The target is a STAS domain-containing protein from Planctomycetota; STAS domains are best known from bacterial anti-sigma-factor antagonists and from sulfate transporters. The binder is a 76-residue helical minibinder.

Target sequence: MSITEWSEEVLLVDLFPEPLLSEDLQQLLLAIDGPGATAKHVILDFQQVNGLTSSNIAAMLRLRKRVLQQKRRLFICAVSDRVWSIFMTAGLDDVFETSAEVSTALASVQLGIE

Starting design: SMTPEEAMAEIRSLKASLESGELDEEQFERIKRYLLEYPEVDAEEYPELVKLEDELFLLYFDFLFANGLIPGPDDN

A model of the two together, with the target as the first chain:
Amino acid sequence: MSITEWSEEVLLVDLFPEPLLSEDLQQLLLAIDGPGATAKHVILDFQQVNGLTSSNIAAMLRLRKRVLQQKRRLFICAVSDRVWSIFMTAGLDDVFETSAEVSTALASVQLGIE
Amino acid sequence: SMTPEEAMAEIRSLKASLESGELDEEQFERIKRYLLEYPEVDAEEYPELVKLEDELFLLYFDFLFANGLIPGPDDN
């Protein structure tokens, strides 16, 4: 994954497909809970992600709970039709905030900051 | 809303169903409702509940993959 600190309040995360995705999600969880970490909104770019494992989905739900516990928002952007089908079938279609583009999620988060 | 003790009992029941390979429509709806509505809890106060939640979600998604209800990583 590639992590960009967009601002003091916003992380942008460019996710890579498996075999990296599982390890990268665990590292992201450690990064948001680590010592000296500050609460940030998290925007995940899914443009390179075409499938999910059970452990990926469980990790995403844990990530969501951690970000929401910190009173921040989690966005998932550029979700493919295949990944969206997984969300719908698993009953997750209303769980995650989504947008077609990272720029839309950034704008939404920035409006809430102001 | 569900207390942490009620949530743990609910999770244990749903886990037992998933482990036996039996999940009816009512239980499926209970899992989906839990995914959407269960409030955040402090992990230091309720560490067993947090652990049970993670285990339930992994079992649930494994069940969906194993029964062909969602596409696996190798599917087109």
């Amino acid at each position: 994954m590639s992590i960009t600190e967009w601002s003091e309040e916003v992380l942008l995360v460019d996710l890579f497909p498996e075999p990296l995705l599982s390890e990268d999600l665990q590292q992201l969880l450690l990064a948001i809970d680590g010592p000296g970490a500050t609460a940030k909104h998290v925007i995940l770019d899914f443009q390179q992600v075409n499938g999910l494992t059970s452990s990926n989905i469980a990790a995403m739900l844990r990530l969501r709970k951690r970000v929401l516990q910190q009173k921040r928002r989690l966005f998932i952007c550029a979700v493919s039709d295949r990944v969206w089908s997984i969300f719908m079938t698993a009953g997750l279609d209303d769980v995650f905030e989504t947008s077609a583009e990272v720029s839309t999620a950034l704008a939404s988060v920035q409006l809430g900051i102001e | 809303s569900m207390t942490p003790e009620e949530a743990m009992a609910e999770i244990r029941s749903l886990k037992a169903s998933l482990e036996s390979g039996e999940l009816d429509e009512e239980q499926f709806e209970r899992i989906k409702r839990y995914l959407l509505e269960y409030p955040e809890v402090d992990a230091e106060e309720y560490p067993e509940l947090v652990k049970l939640e993670d285990e339930l979600f992994l079992l649930y998604f494994d069940f969906l993959f194993a029964n062909g209800l969602i596409p696996g990583p190798d599917d087109n």

The starting design lay against the target mainly through its second and third helices, with the C-terminal loop adding contacts at one edge. On helix 2, binder Lys32, Leu35 and Leu36 rested on target Gly91, Leu92, Asp94 and Val95, while binder Glu40 met target Gln69. On helix 3, binder Glu53 and Asp54 formed salt bridges with target Lys65 and Arg62. Binder Phe57, Leu58, Phe61 and Phe65 covered a largely nonpolar strip that included target Ile57 and Leu61, with Ser54 and Ser55 beside it. Binder Tyr60 reached target Ala90, and binder Ile70 and Pro71 in the loop touched target Ile86.

Every structure described here, and every gain, loss or lack of change, is a computational estimate, not a laboratory measurement.

## Mutant 1: p.Ala43Asp and p.Asn76Trp

Two loop residues changed together. Binder Ala43 came only marginally near target Arg66, and binder Asn76 had no lasting contact with the target. The double mutant was predicted to bind much better than the starting design and became the incumbent, carrying both edits forward. Asp43 formed salt bridges with target Arg62, Lys65 and Arg66, while Trp76 lay against target Asn50, Gly51 and Arg82. An acid facing three basic residues is a plausible source of the gain, but the edits came together, so their shares cannot be separated.

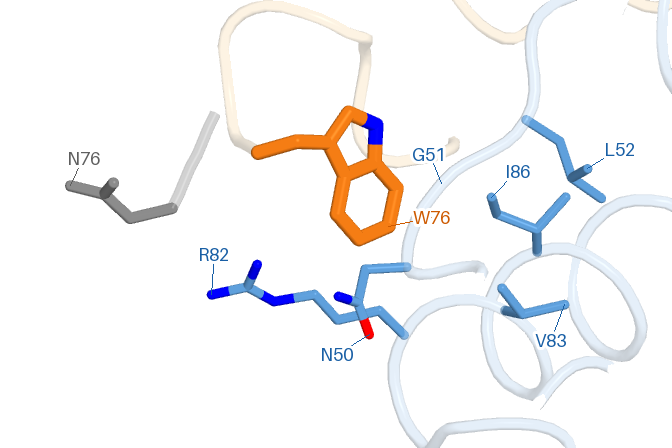
Close-up of p.Asn76Trp, with the old side chain in gray, the new one in orange and target residues, including Asn50, Gly51 and Arg82, in blue. Throughout, dashed lines are the polar contacts of just the one model drawn; the text goes by what most predictions agree on, which may be fewer bonds.

## Mutant 2: p.Tyr38Phe

Binder Tyr38, on helix 2, rested against target Lys65. The edit removed only its hydroxyl group. In silico it was neutral, and the incumbent stayed. Phe38 kept the contact with Lys65, though binder Trp76 lost its contact with target Asn50. The hydroxyl had no modelled partner here, which probably explains why little changed.

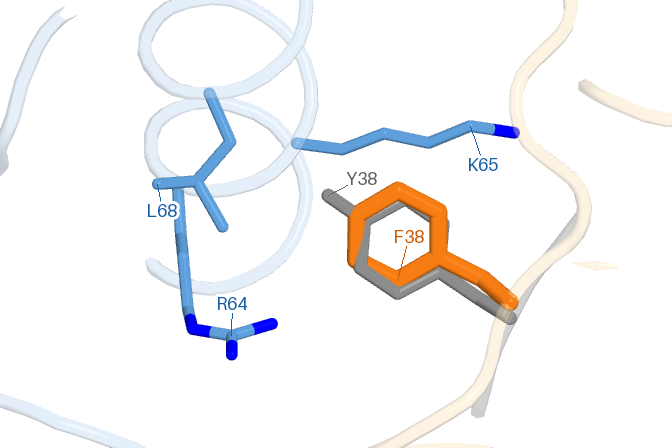
Close-up of p.Tyr38Phe beside target Arg64, Lys65 and Leu68.

## Mutant 3: p.Asp43Asn and p.Glu53Asp

Both edits fell on acidic binder residues. Asp43 held salt bridges with target Arg62, Lys65 and Arg66; Glu53, on helix 3, held them with Arg62 and Lys65. Together the edits were predicted to be severely damaging, and the incumbent stayed. The model no longer placed the binder with confidence, so there were no new contacts to interpret. Asparagine lacks aspartate's charge, and aspartate is shorter than glutamate; either change could have weakened the pairing with the basic residues, and this mutant cannot tell which mattered more.

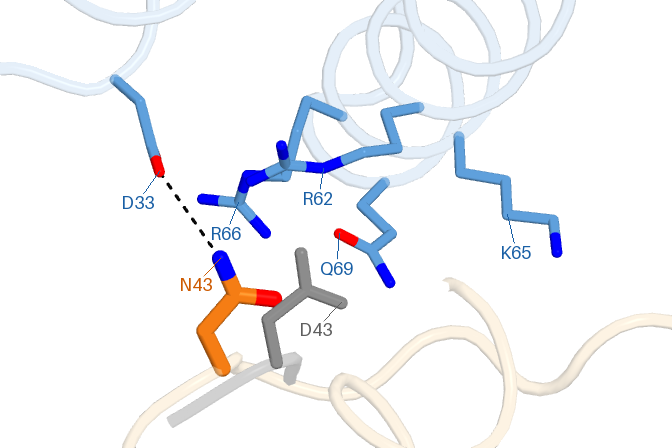
Close-up of p.Asp43Asn, with target Asp33, Arg62, Lys65, Arg66 and Gln69 drawn.

## Mutant 4: p.Tyr60Arg

Binder Tyr60, on helix 3, packed on target Ala90, and its side chain hydrogen-bonded to that residue's backbone. With arginine in its place, the mutant greatly underperformed the incumbent in silico and was dropped. Again no reliable placement emerged, leaving no contacts to compare. Arginine brings a positive charge and lacks the aromatic ring, which may suit the small, nonpolar Ala90 poorly.

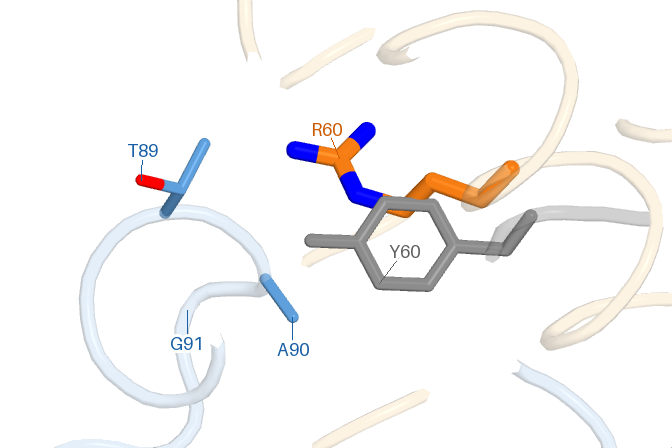
Close-up of p.Tyr60Arg near target Thr89, Ala90 and Gly91.

## Mutant 5: p.Pro73Val

Binder Pro73, in the C-terminal loop, made only slight contact with target Thr53. Its replacement by valine was predicted to be tolerated, with no real change, so the incumbent stayed. Val73 packed more fully on Thr53, but binder Trp76 lost its contacts with target Asn50 and Gly51. The local gain and the nearby loss may have offset each other.

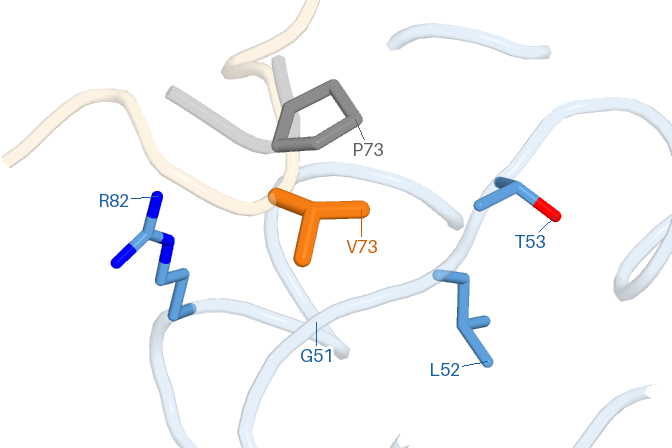
Close-up of p.Pro73Val with target Gly51, Leu52, Thr53 and Arg82.

## Mutant 6: p.Leu35Met

In the incumbent, binder Leu35 on helix 2 packed on target Leu61. The edit exchanged one nonpolar side chain for a longer, more flexible one. The modelled interaction got stronger, and p.Leu35Met joined the incumbent. Met35 touched target Leu61, Leu92 and Val95, and the residue's backbone hydrogen-bonded to target Arg64. Methionine's greater reach probably helped it cover more of this nonpolar patch.

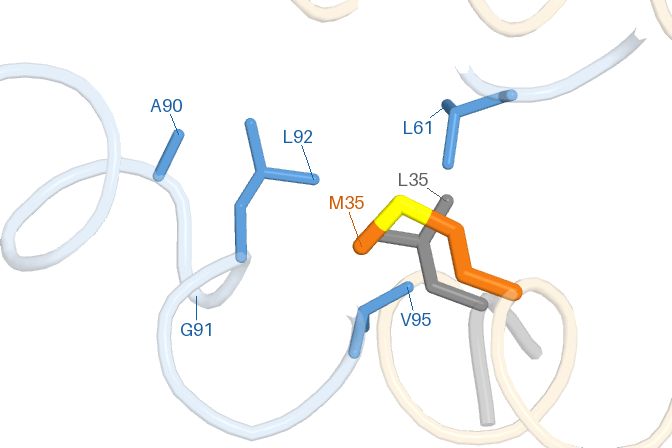
Close-up of p.Leu35Met facing target Leu61, Ala90, Gly91, Leu92 and Val95.

## Mutant 7: p.Phe57Val

Binder Phe57, on helix 3, packed on target Leu61. Valine is smaller and not aromatic, but still nonpolar. The prediction barely separated this mutant from the incumbent, which was kept. Val57 contacted target Ile57, Ala58 and Leu61. Elsewhere, binder Leu36, Val41 and Gly72 gained backbone hydrogen bonds, while Met35 lost its own and its contact with target Val95. A nonpolar side chain of either size seems to serve at this position.

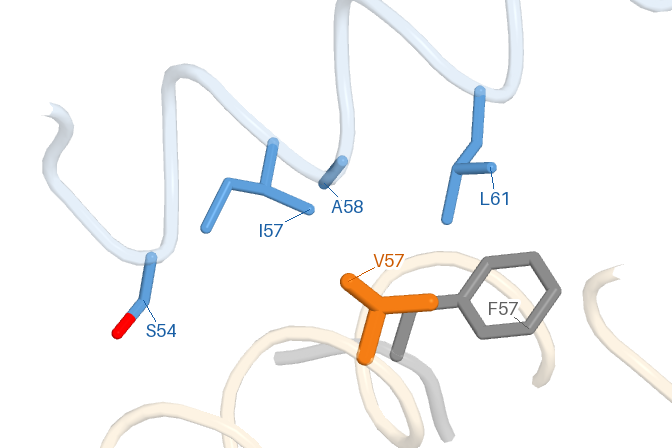
Close-up of p.Phe57Val with target Ser54, Ile57, Ala58 and Leu61.

## Mutant 8: p.Asp43Leu

This edit returned to binder Asp43 alone, which was salt-bridged to target Arg62, Lys65 and Arg66. Leucine is similar in size but uncharged and nonpolar. It was predicted to bind worse, so Asp43 remained in the incumbent. Leu43 did pack on target Lys65, Arg66 and Gln69, yet the salt bridges were gone. Contact alone apparently did not make up for the lost negative charge among basic residues.

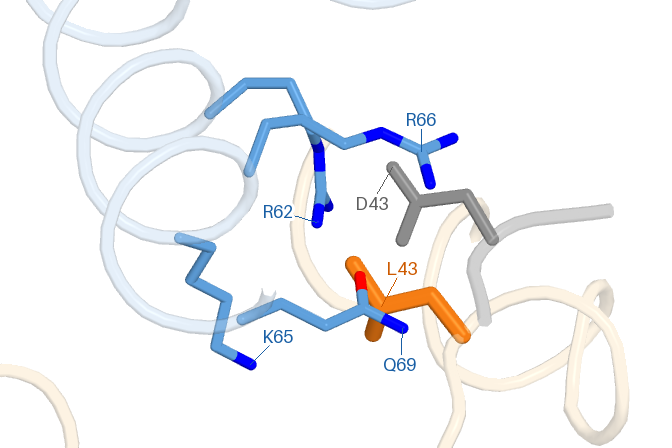
Close-up of p.Asp43Leu among target Arg62, Lys65, Arg66 and Gln69.

## Mutant 9: p.Pro71Gly

Binder Pro71, in the loop, packed on target Ile86. Glycine removed the side chain altogether. The mutant performed on a par with the incumbent, which did not change. Gly71 only grazed Ile86, and binder Trp76 lost contacts with target Gly51 and Arg82, while binder Phe57 gained one with Ala58. The predicted interaction seems to depend little on the proline ring.

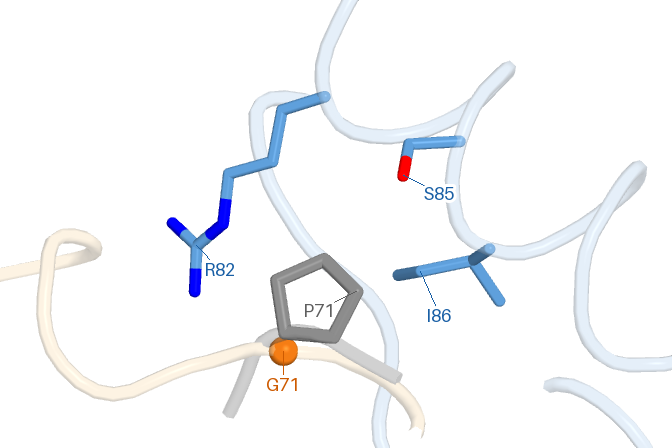
Close-up of p.Pro71Gly with target Arg82, Ser85 and Ile86.

## Mutant 10: p.Tyr38Phe

The earlier edit at binder position 38 was tried again, now beside Met35. Tyr38 still rested on target Lys65. Once more the prediction was essentially level, and tyrosine stayed in the incumbent. Phe38 kept Lys65 and added a contact with target Leu68. The aromatic ring, common to both residues, probably does most of the work here.

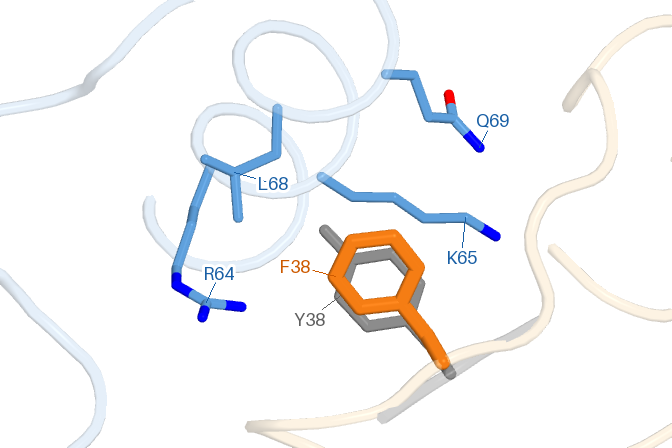
Close-up of p.Tyr38Phe in the Met35 background, with target Arg64, Lys65, Leu68 and Gln69.

## Mutant 11: p.Met35His and p.Tyr38Glu

Two helix 2 positions changed at once. Binder Met35 packed on target Leu61, Leu92 and Val95, with a backbone hydrogen bond to Arg64; binder Tyr38 packed on Lys65. The pair was predicted to be strongly disadvantageous, and neither edit was kept. His35 lost Leu92 but kept the other contacts, and Glu38 gained a salt bridge with Arg64. Elsewhere, binder Glu44 came near target Asp33, which carries the same charge. Histidine's polarity may suit the nonpolar patch less well, but the contacts do not fully explain so large a drop, nor do they separate the edits.

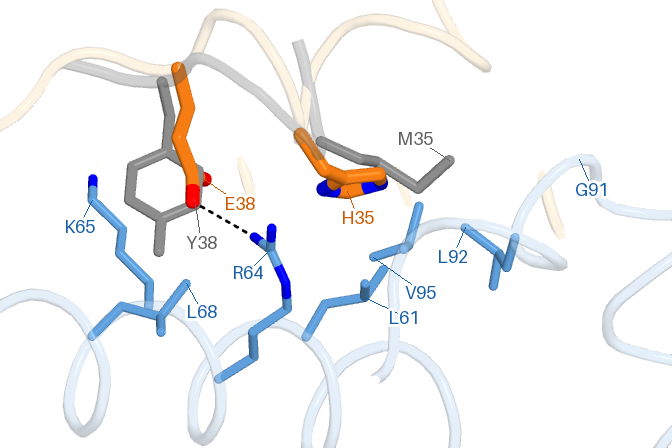
Close-up of p.Met35His and p.Tyr38Glu, with target Leu61, Arg64, Lys65 and Leu92 among the residues drawn.

## Mutant 12: p.Leu58Arg

Binder Leu58, on helix 3, packed on target Ser54, Ser55 and Ala58. Arginine put a long, charged chain there. The modelled interaction got weaker, and leucine was retained. Arg58 hydrogen-bonded to Ser55 but lost the packing. That single polar contact probably did not repay the loss of a nonpolar side chain.

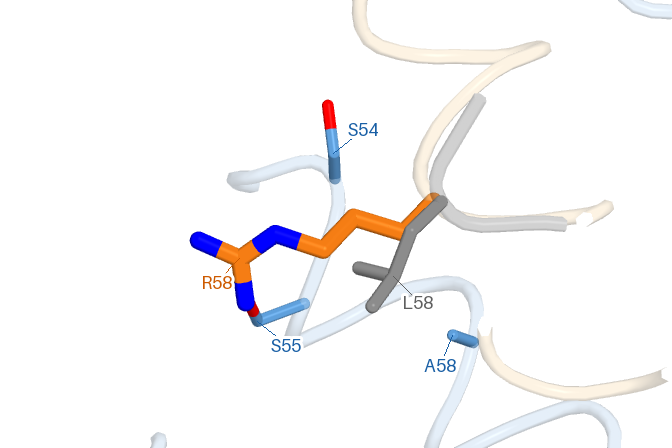
Close-up of p.Leu58Arg with target Ser54, Ser55 and Ala58.

## Mutant 13: p.Pro39Ala

Binder Pro39, on helix 2, made only weak contact with target Lys65 and Gln69. The alanine mutant outperformed the incumbent in silico and replaced it. Ala39 packed on Lys65, and its backbone hydrogen-bonded to Gln69. Nearby, the Tyr38 side chain gained a hydrogen bond to the backbone of target Leu61, and Met35 exchanged its Leu61 contact for Gly91. Alanine lacks proline's backbone-restraining ring, which may have allowed this rearrangement.

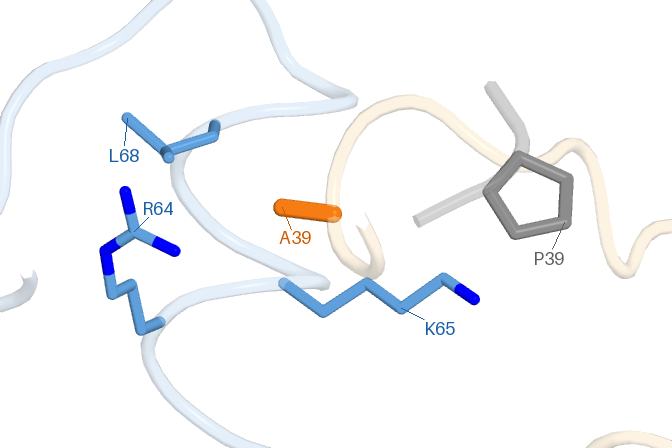
Close-up of p.Pro39Ala with target Arg64, Lys65 and Leu68.

## Mutant 14: p.Asp54Glu and p.Leu58Ile

Both edits were conservative and lay on helix 3. Binder Asp54 formed a salt bridge with target Arg62, and binder Leu58 packed on Ser54, Ser55 and Ala58. The double mutant was predicted to bind worse, so the incumbent kept both original residues. Glu54 hardly met Arg62, and Ile58 made only faint contact with Ser54 and Ala58. Similar chemistry may not have preserved the fit, though the two effects cannot be told apart.

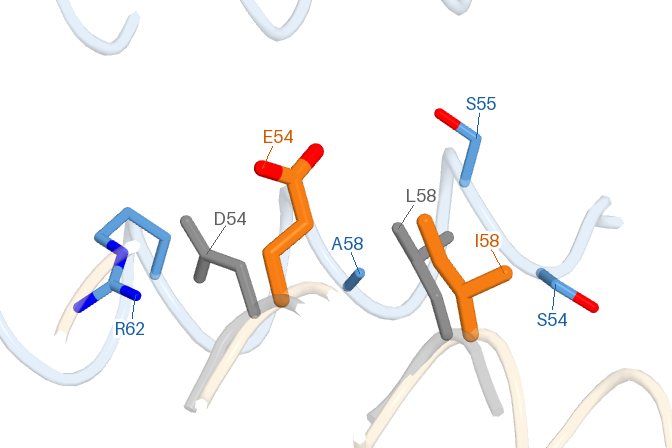
Close-up of p.Asp54Glu and p.Leu58Ile with target Ser54, Ser55, Ala58 and Arg62.

## Mutant 15: p.Asp42Gly and p.Trp76Leu

Binder Asp42 only skirted target Gln69, whereas binder Trp76 packed on Asn50, Gly51 and Arg82. Changing both was predicted to be tolerated, with no clear shift, and the incumbent stood. Gly42 remained at the margin of Gln69, and Leu76 kept only Arg82. Trp76's wider contact may therefore add little in this background, although an opposing effect from position 42 cannot be excluded.

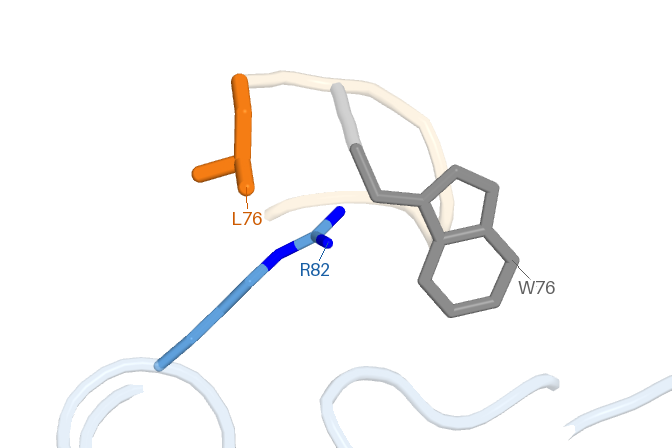
Close-up of p.Trp76Leu with target Arg82.

## Mutant 16: p.Tyr38Phe

The same edit was now tested beside Ala39, where the Tyr38 side chain hydrogen-bonded to the backbone of target Leu61. Tyr38 also packed on Leu61 and Lys65. Losing the hydroxyl made no appreciable predicted difference, and tyrosine stayed. Phe38 kept both packing contacts and the backbone hydrogen bond to Lys65. The side-chain hydrogen bond thus appears to contribute little overall.

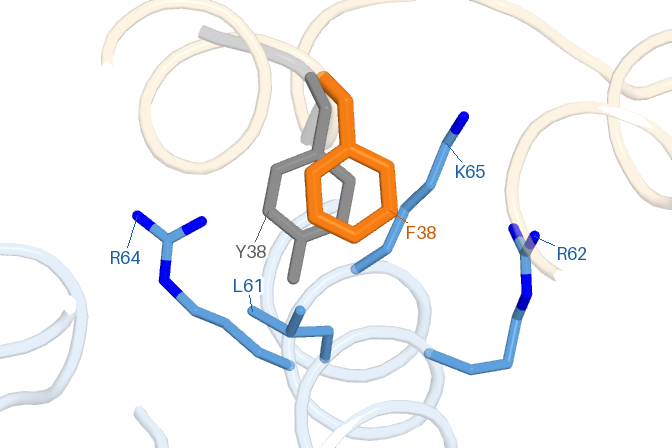
Close-up of p.Tyr38Phe in the Ala39 background, with target Leu61, Arg62, Arg64 and Lys65.

## The best design

The overall best was the p.Pro39Ala mutant, which also carried p.Ala43Asp, p.Asn76Trp and p.Leu35Met. It was predicted to bind far better than the starting design.

Final sequence: SMTPEEAMAEIRSLKASLESGELDEEQFERIKRYMLEYAEVDDEEYPELVKLEDELFLLYFDFLFANGLIPGPDDW

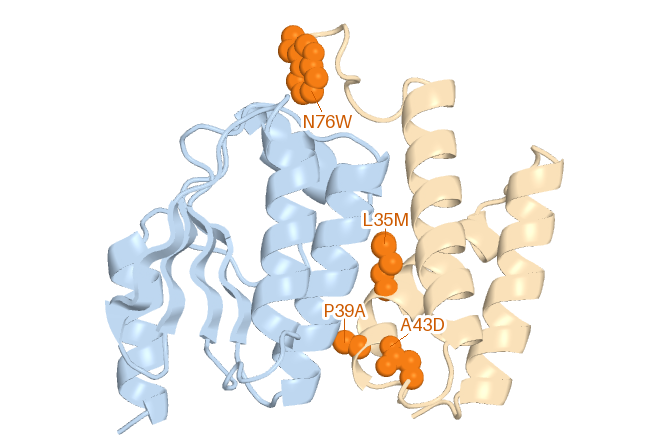
The whole final complex, with the target in pale blue, the binder in pale orange and the side chains that differ from the start as orange spheres.

## What this target wants from a binder

The predictions favor acidic side chains facing the target's basic patch of Arg62, Lys65 and Arg66. Asp43 has the clearest support, since leucine there cost predicted affinity despite making contact. Glu53 and Asp54 also pair with this patch, but their edits were tested only in company.

Beside it, the predictions favor nonpolar surfaces. Position 35 favored methionine over leucine against target Leu92 and its neighbors. Position 58 favored leucine over arginine, while the case against isoleucine is confounded. Position 57 accepted phenylalanine or valine. Tyr60, next to target Ala90, should not become arginine. Phe61 and Phe65 also cover this surface but were never varied.

On helix 2, alanine was preferred to proline at position 39, and position 38 took tyrosine or phenylalanine equally well. The loop looks more forgiving: positions 71 and 73 tolerated change, and the need for tryptophan at 76 remains unsettled.

What the predictions advise against is giving up negative charge near the basic patch, or placing a positive charge at positions 58 or 60. New contacts alone are no guarantee of a better predicted binder.